Side-chain swaps in a nanobody against a RimI-like acetylase

The target was a bacterial ribosomal protein S18 acetylase RimI-like enzyme: MTTLHLLTPADLPTMRAMMALFGRVFDEPETFGAAPPSDAWLAQLLARDTFVALAAVRDGAVVGGLAGYILPKYEQARSEGYIYDLAVDAEHRRQGIATSLIAAMTREARARGAWVVFVQADHGDDPAIALYTGLGTREDVLHFDIPVG

The starting binder was a nanobody: QVQLVESGGGLVQAGGSLRLSCAASERSSSIVEMGWFRQAPGKEREFVAAIMLFSDATDYADSVKGRFTISRDNNKNTISLQMNSLKPEDTAVYYCAALELSPDGNIYEITYHWGQGTQVTVSS

Modelled complex:
Amino acid sequence: MTTLHLLTPADLPTMRAMMALFGRVFDEPETFGAAPPSDAWLAQLLARDTFVALAAVRDGAVVGGLAGYILPKYEQARSEGYIYDLAVDAEHRRQGIATSLIAAMTREARARGAWVVFVQADHGDDPAIALYTGLGTREDVLHFDIPVG
Amino acid sequence: QVQLVESGGGLVQAGGSLRLSCAASERSSSIVEMGWFRQAPGKEREFVAAIMLFSDATDYADSVKGRFTISRDNNKNTISLQMNSLKPEDTAVYYCAALELSPDGNIYEITYHWGQGTQVTVSS
Repeated sequence: MTTLHLLTPADLPTMRAMMALFGRVFDEPETFGAAPPSDAWLAQLLARDTFVALAAVRDGAVVGGLAGYILPKYEQARSEGYIYDLAVDAEHRRQGIATSLIAAMTREARARGAWVVFVQADHGDDPAIALYTGLGTREDVLHFDIPVG
Repeated sequence: QVQLVESGGGLVQAGGSLRLSCAASERSSSIVEMGWFRQAPGKEREFVAAIMLFSDATDYADSVKGRFTISRDNNKNTISLQMNSLKPEDTAVYYCAALELSPDGNIYEITYHWGQGTQVTVSS
């Protein structure tokens, strides 16, 4: 049986397990492991209403996860949800875990005042593009990193 | 508990069409996805089609894409599978499935529900 856990500051071990999963699935071990944040940093982040972390747990192990943000808007009194990272372990795919994580995120986002949830995928990330194409309306945009010094 | 009742199976000649229906019980507000699986004799149960109930997004197995269409009745907790251009290899018991996401505090339980199945036989 798989359960989804909406993580709180009390759930740091689960949060770190989810971060390790992201590092493995994305093949980004330096991003997710080389300079881990302190317990205090993560607890503060998990305490914010604008951060959502959902971990899929099966047999005591994290097998999937979603990290996202709630972005308050200025043009109307509403928010948008942003799925920043979503991963499911390769051996647990096609079991409805990704769908469940997204559904839980949309429920959390709606409860926090969001009217839409958006997500991005890189060109060439065919599995992510296929998943999101089935779930939402595709829009093509350009992304730019502007250094801050 | 969620109960799923399939209907619409039967015998049809190759090239023909059938429409399967699946009705979920009235307590289906926690269901996030419904779909169809099939199992032919001597084979493992395989995915056929699914529809996400919060977005109406659909997904299909490659073997049925273009021939089968899954849809939802907005006034009822019913999904349908329109099966066109049927082939003998489509012969199977077709099972309705529902994915339930049940919140309890900071936990969501994921549960699959299965119907009893309906036989589809495609004669050559």

The site comprised the target's N-terminal strand (T2 to L6), a loop and helix (R94 to E108), and another helix bearing G134 and L135. The binder's CDR3 paired with the strand and covered the first helix beside CDR1, while CDR2 reached the second. Numbering runs sequentially along each chain, without an antibody scheme. All complexes were modeled, and every outcome is a prediction drawn from them rather than a measurement. Each candidate was built on and compared with the best design so far, called the reference.

The first candidate carried E33→Q and A57→G. E33 had rested against target T99, and A57 against target G134 and L135. It ranked better and became the reference. Q33 only grazed the threonine, but G57 formed a backbone hydrogen bond with target G134. Removing the methyl group may have let the main chains approach.

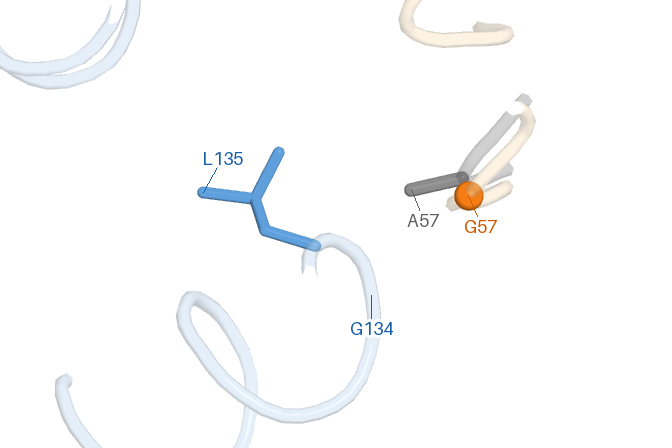
A57→G beside target G134 and L135, with the old side chain gray, the new one orange and target residues blue. Here and below, any dashes link polar atoms that lie close in one sampled model; the description keeps to bonds found in a majority of the models.

I110→P and Y112→L altered an isoleucine lying against target T2, L4 and S100 and a tyrosine hydrogen-bonded to the backbone of target Q95. Predicted affinity fell sharply. P110 merely brushed the strand, and L112 found no stable partner. Proline, which lacks a backbone NH, probably suited strand pairing poorly.

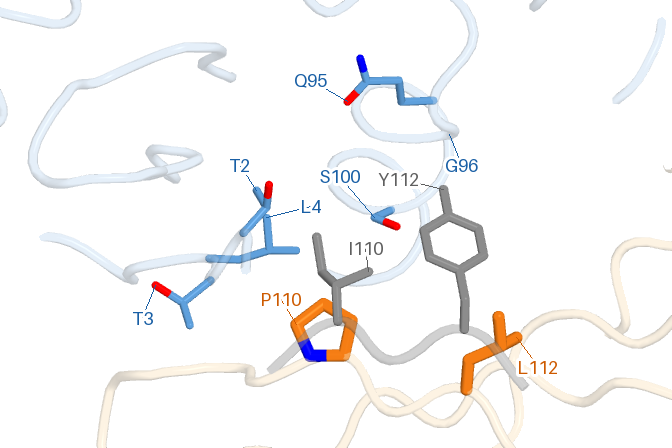
I110→P and Y112→L near target T2, L4, Q95 and S100.

Another candidate combined S30→R, T58→L, L99→F and P103→L. L99 had covered target G96, whereas S30 and P103 had skimmed target R107, and T58 target G134. It was a poorer predicted binder. The backbone of R30 bonded to target R107, but F99 held no steady contact, and both L101 and I110 left target S100. The bulky ring may have unsettled its neighbors.

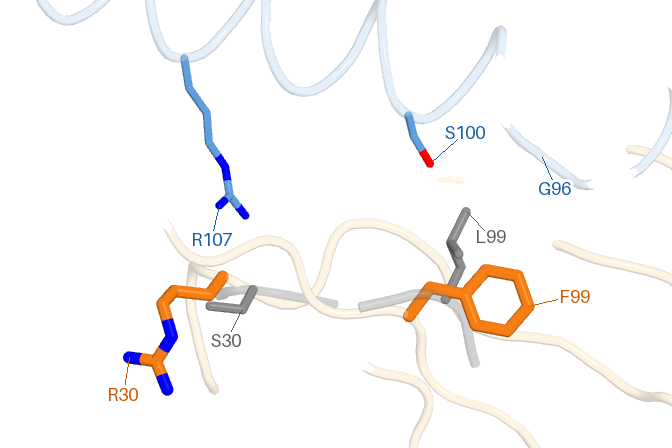
L99→F and S30→R with target G96, S100 and R107.

V32→I, S55→G, I107→V and I110→M came together. V32 had touched target A103, S55 had bonded to the backbone of target L135, and both isoleucines had lined the target strand. The swaps were predicted to boost binding and entered the reference. I32 now also reached target T99 and S100. M110 made a backbone bond with target T2 and contacted target G96, I97 and S100. V107 preserved the old contacts, and although G55 lost the serine's bond, neighboring D56 gained one to target G134. Fuller nonpolar coverage of the helix plausibly helped, though no swap was isolated.

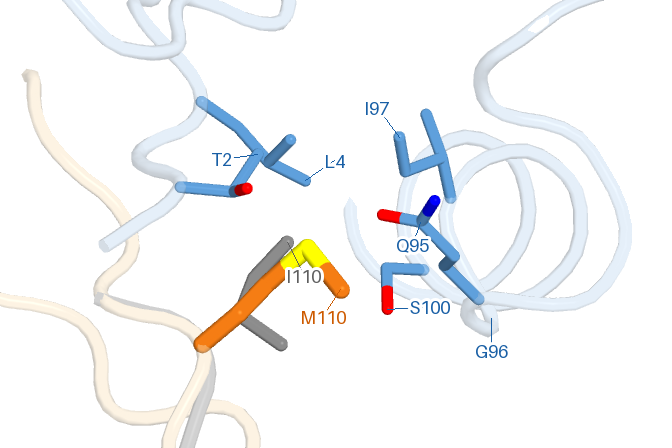
I110→M among target T2, L4, G96, I97 and S100.

L101→V and P103→F replaced a leucine spanning target L4, S100, A103 and A104 and a proline leaning on target R107. This candidate ranked worse. Of the leucine's partners, V101 kept only the serine, though its backbone bonded to target R107; F103 made no lasting contact. Valine was probably too short to bridge strand and helix.

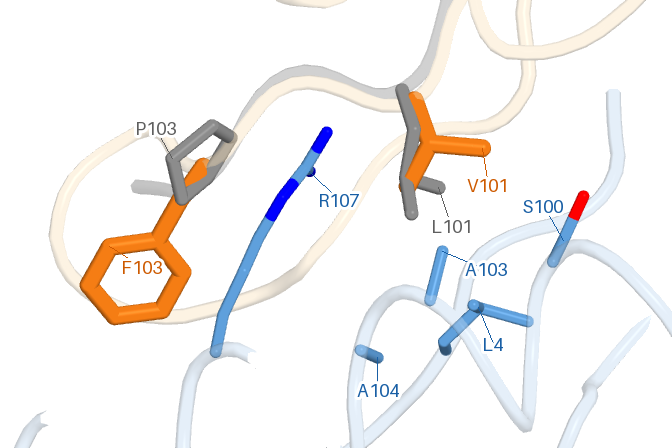
L101→V and P103→F with target L4, S100, A103, A104 and R107.

L101→R and Y112→R put arginines in place of that bridging leucine and the tyrosine against target Q95. The result was a far poorer predicted binder. It could not be placed reliably on the target, so its contacts were unknown. Burying a charge among the largely nonpolar partners of L101 would likely be costly.

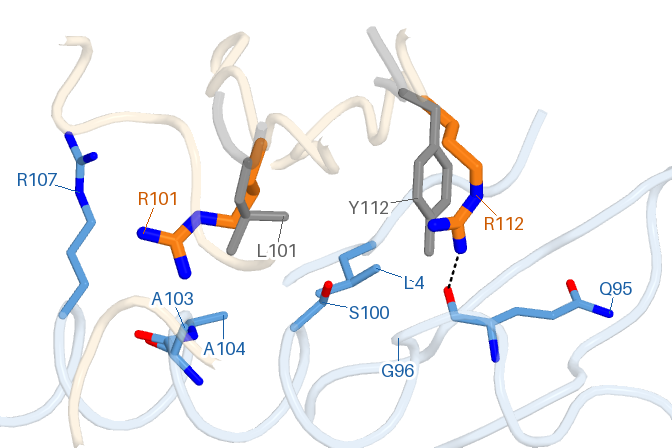
L101→R and Y112→R with target L4, Q95, S100, A103 and A104.

L99→F and L101→I exchanged the leucine over target G96 and the bridging leucine for other hydrophobic residues. Predicted affinity fell steeply. F99 touched target G96 and S100, while I101 lay along the helix without reaching target L4, and M110 lost its backbone bond to target T2. Shape seemed to matter here as well as hydrophobicity, whether the fault lay with the ring or with isoleucine's branching near the backbone.

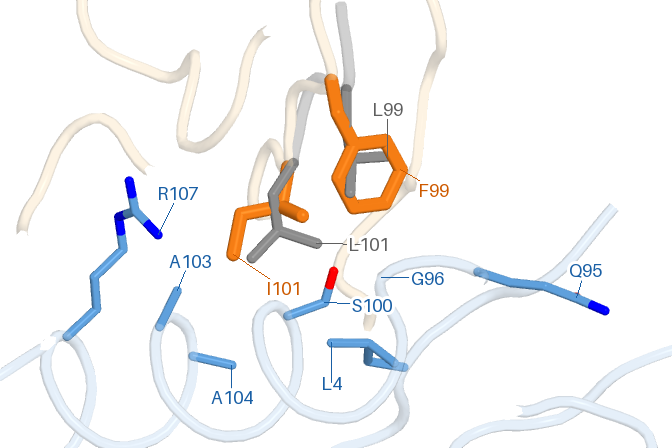
L101→I and L99→F near target L4, G96, S100, A103, A104 and R107.

Next came G57→K, L99→S, Y108→V and Y112→L. Y108 had paired with the backbone of target L4, lain against target L4, A104 and R107, and hydrogen-bonded to target E108; the others had met target G134, G96 and Q95, respectively. The candidate ranked far worse, and no dependable complex emerged. Disturbing so much of the interface at once probably left too little to hold it.

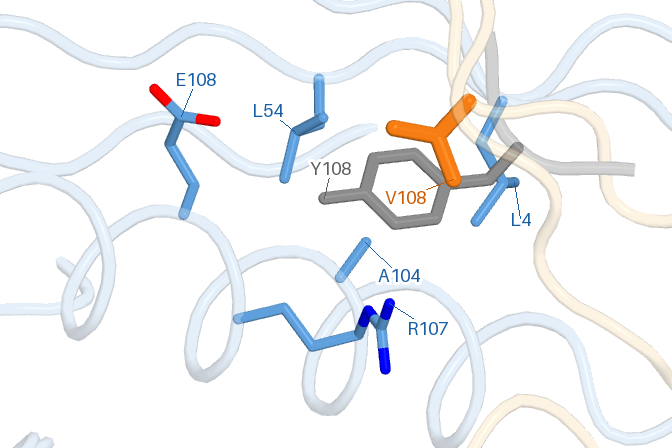
Y108→V with target L4, L54, A104, R107 and E108.

I32→Q and G57→T changed the isoleucine covering target T99, S100 and A103 and the glycine bonded to target G134. The pair was predicted to diminish binding. T57 bonded to the backbone of target G134 and L135, but Q32 retained only target A103, from which F54 and L101 withdrew. The new hydrogen bonds apparently did not repay the lost nonpolar contact.

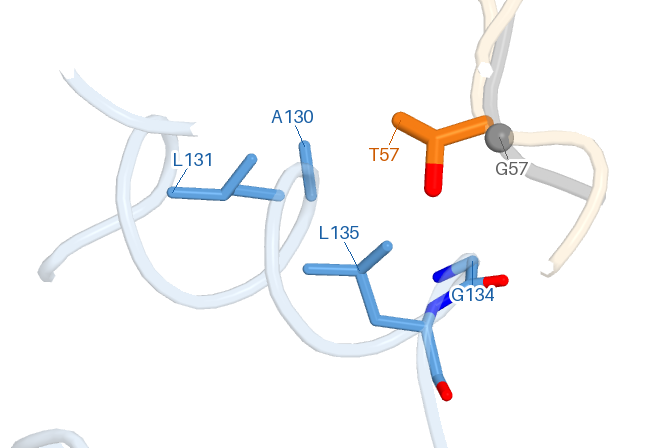
G57→T beside target A130, L131, G134 and L135.

F54→Y accompanied Y112→L. F54 had nestled among target T99, I102, A103 and L135, and Y112 against target Q95. Predicted affinity fell. Y54 scarcely reached target L135, and L112 had no steady partner. The added hydroxyl may have fitted the mostly nonpolar patch poorly, although the leucine could also have been responsible.

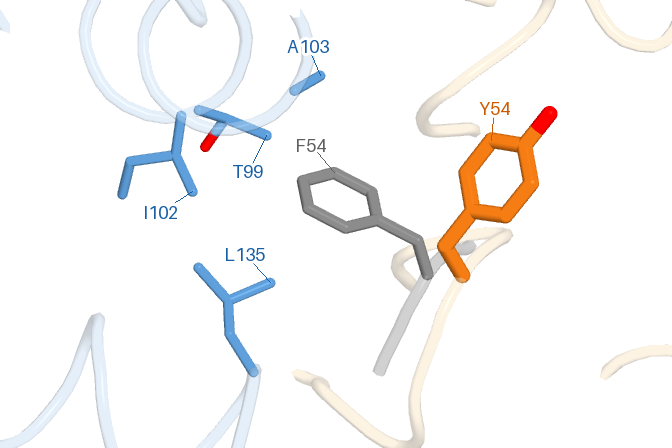
F54→Y with target T99, I102, A103 and L135.

F54→H and P103→V revisited that phenylalanine and the proline on target R107. The ranking was essentially unchanged. H54 only skimmed target G134 and L135, V103 maintained the arginine contact, and Y108 added packing against target L54 and E108. The contacts did not clearly explain why losing the phenylalanine's fit cost so little.

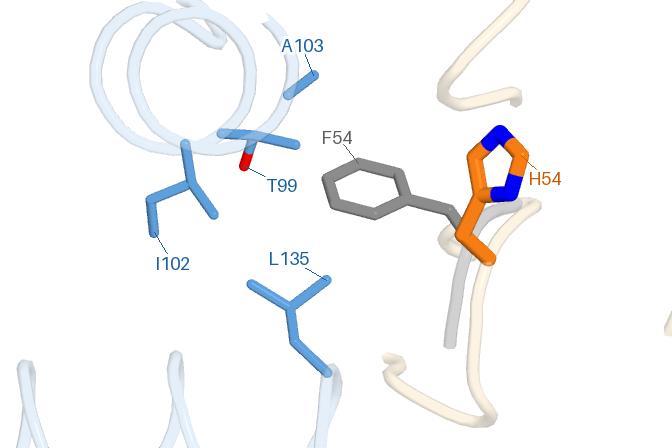
F54→H with target T99, I102, A103 and L135.

P103→Y, N106→F, E109→V and Y112→T replaced residues touching target R107, L6, M1 and Q95, respectively. Predicted affinity stayed about level. V109 still met the methionine, but the other new residues made no sustained contact, while L101 gained target R107. The lost interactions were perhaps peripheral, or were offset.

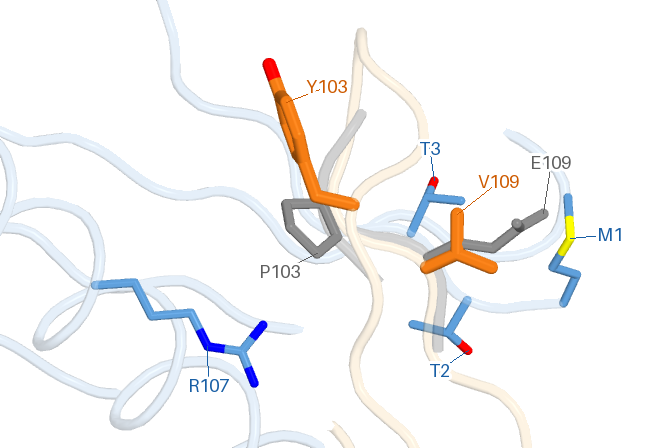
E109→V and P103→Y near target M1, T2, T3 and R107.

D56→W and P103→D changed an aspartate whose backbone bonded to target G134 and, again, the proline on target R107. This candidate ranked about the same. W56 kept that bond, added another to target T133 and spread over target G134 to G136, and D103 formed a salt bridge with the arginine. Such additions may scarcely have repaid the cost of displacing water.

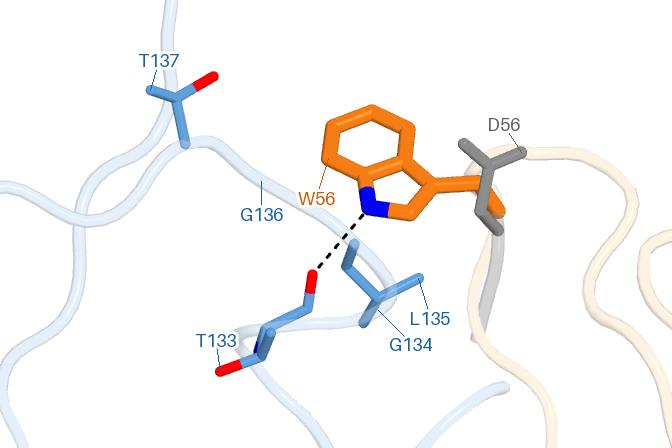
D56→W along target T133 to T137.

Y108→D and Y112→Q removed the aromatic rings lying against target L4, A104 and R107 and against target Q95. The swaps were predicted to diminish binding greatly, and the binder's placement became uncertain. Aspartate would likely have left nonpolar surface uncovered and brought negative charge near target E108.

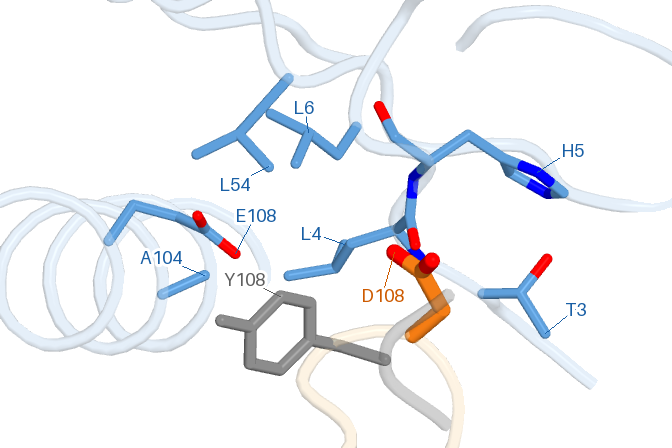
Y108→D laid onto the reference's pose, with target L4, L6, L54, A104 and E108.

G57→Y and Y112→S replaced the residues bonded to target G134 and Q95. The candidate was a comparable predicted binder. Y57 lay across target A130, L131 and G134, S112 engaged nothing consistently, and I32 and F54 left target T99. Gains and losses may have balanced, and glycine was evidently not required at binder position 57.

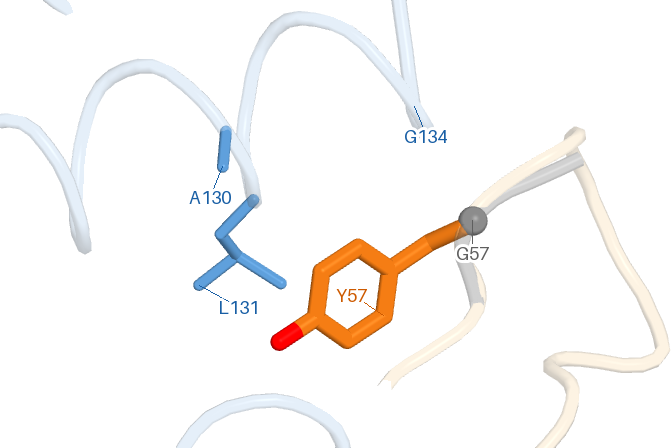
G57→Y beside target A130, L131 and G134.

M52→I and N106→L changed a methionine touching target L135 and an asparagine that contacted target L6 and paired with its backbone. Predicted affinity rose, and this candidate became the reference. I52 reached target T99 as well as L135, L106 preserved the asparagine's interactions, and Q33 gained a hydrogen bond to target T99. Isoleucine may have fitted more snugly between the helices, and leucine may have better matched its nonpolar partner; their effects were not separated.

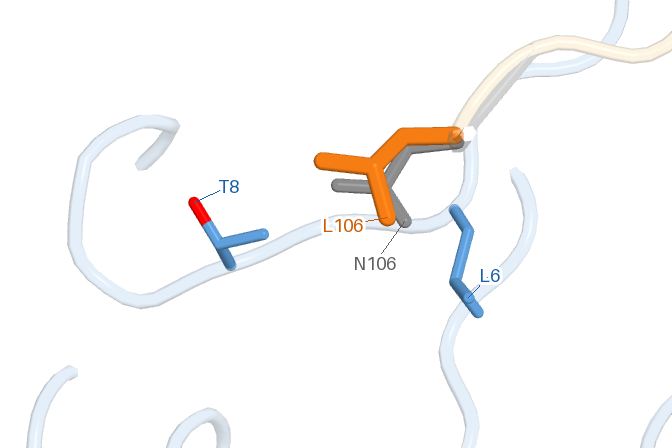
N106→L beside target L6 and T8.

That design was the best overall and ranked far better than the start. It carried V32→I, E33→Q, M52→I, S55→G, A57→G, N106→L, I107→V and I110→M: QVQLVESGGGLVQAGGSLRLSCAASERSSSIIQMGWFRQAPGKEREFVAAIILFGDGTDYADSVKGRFTISRDNNKNTISLQMNSLKPEDTAVYYCAALELSPDGLVYEMTYHWGQGTQVTVSS

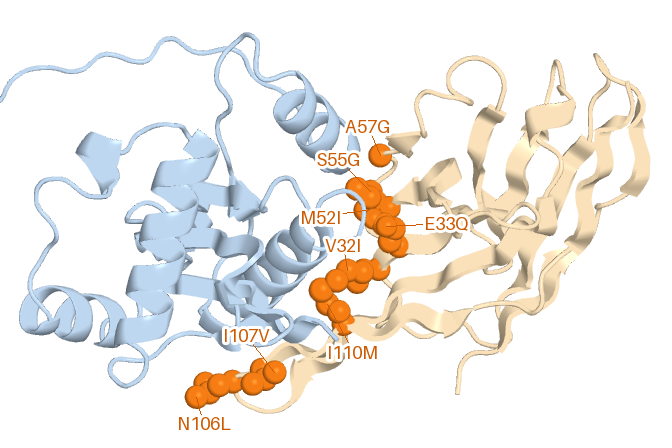
The whole final complex, with the target pale blue, the binder pale orange and side chains that differ from the start as orange spheres.

For this target, the predictions favored a binder that paired its backbone at positions 106, 108 and 110 with target L6, L4 and T2 and filled the space between strand and helix. That core was best served by leucines at binder positions 99 and 101, tyrosine at 108 and a flexible nonpolar residue such as methionine at 110. Around it, the favored design had isoleucines at 32 and 52, phenylalanine at 54, leucine at 106 and a CDR2 backbone bonded to target G134. Binder positions 54, 56, 57, 103, 109 and 112 accepted some swaps, and extra contacts there did not guarantee a gain. Because swaps always came in groups, individual blame remained an inference, but the predictions argued against charge or early branching at 101, an aromatic ring at 99, loss of the ring at 108, proline at 110, leucine at 112 and glutamine at 32.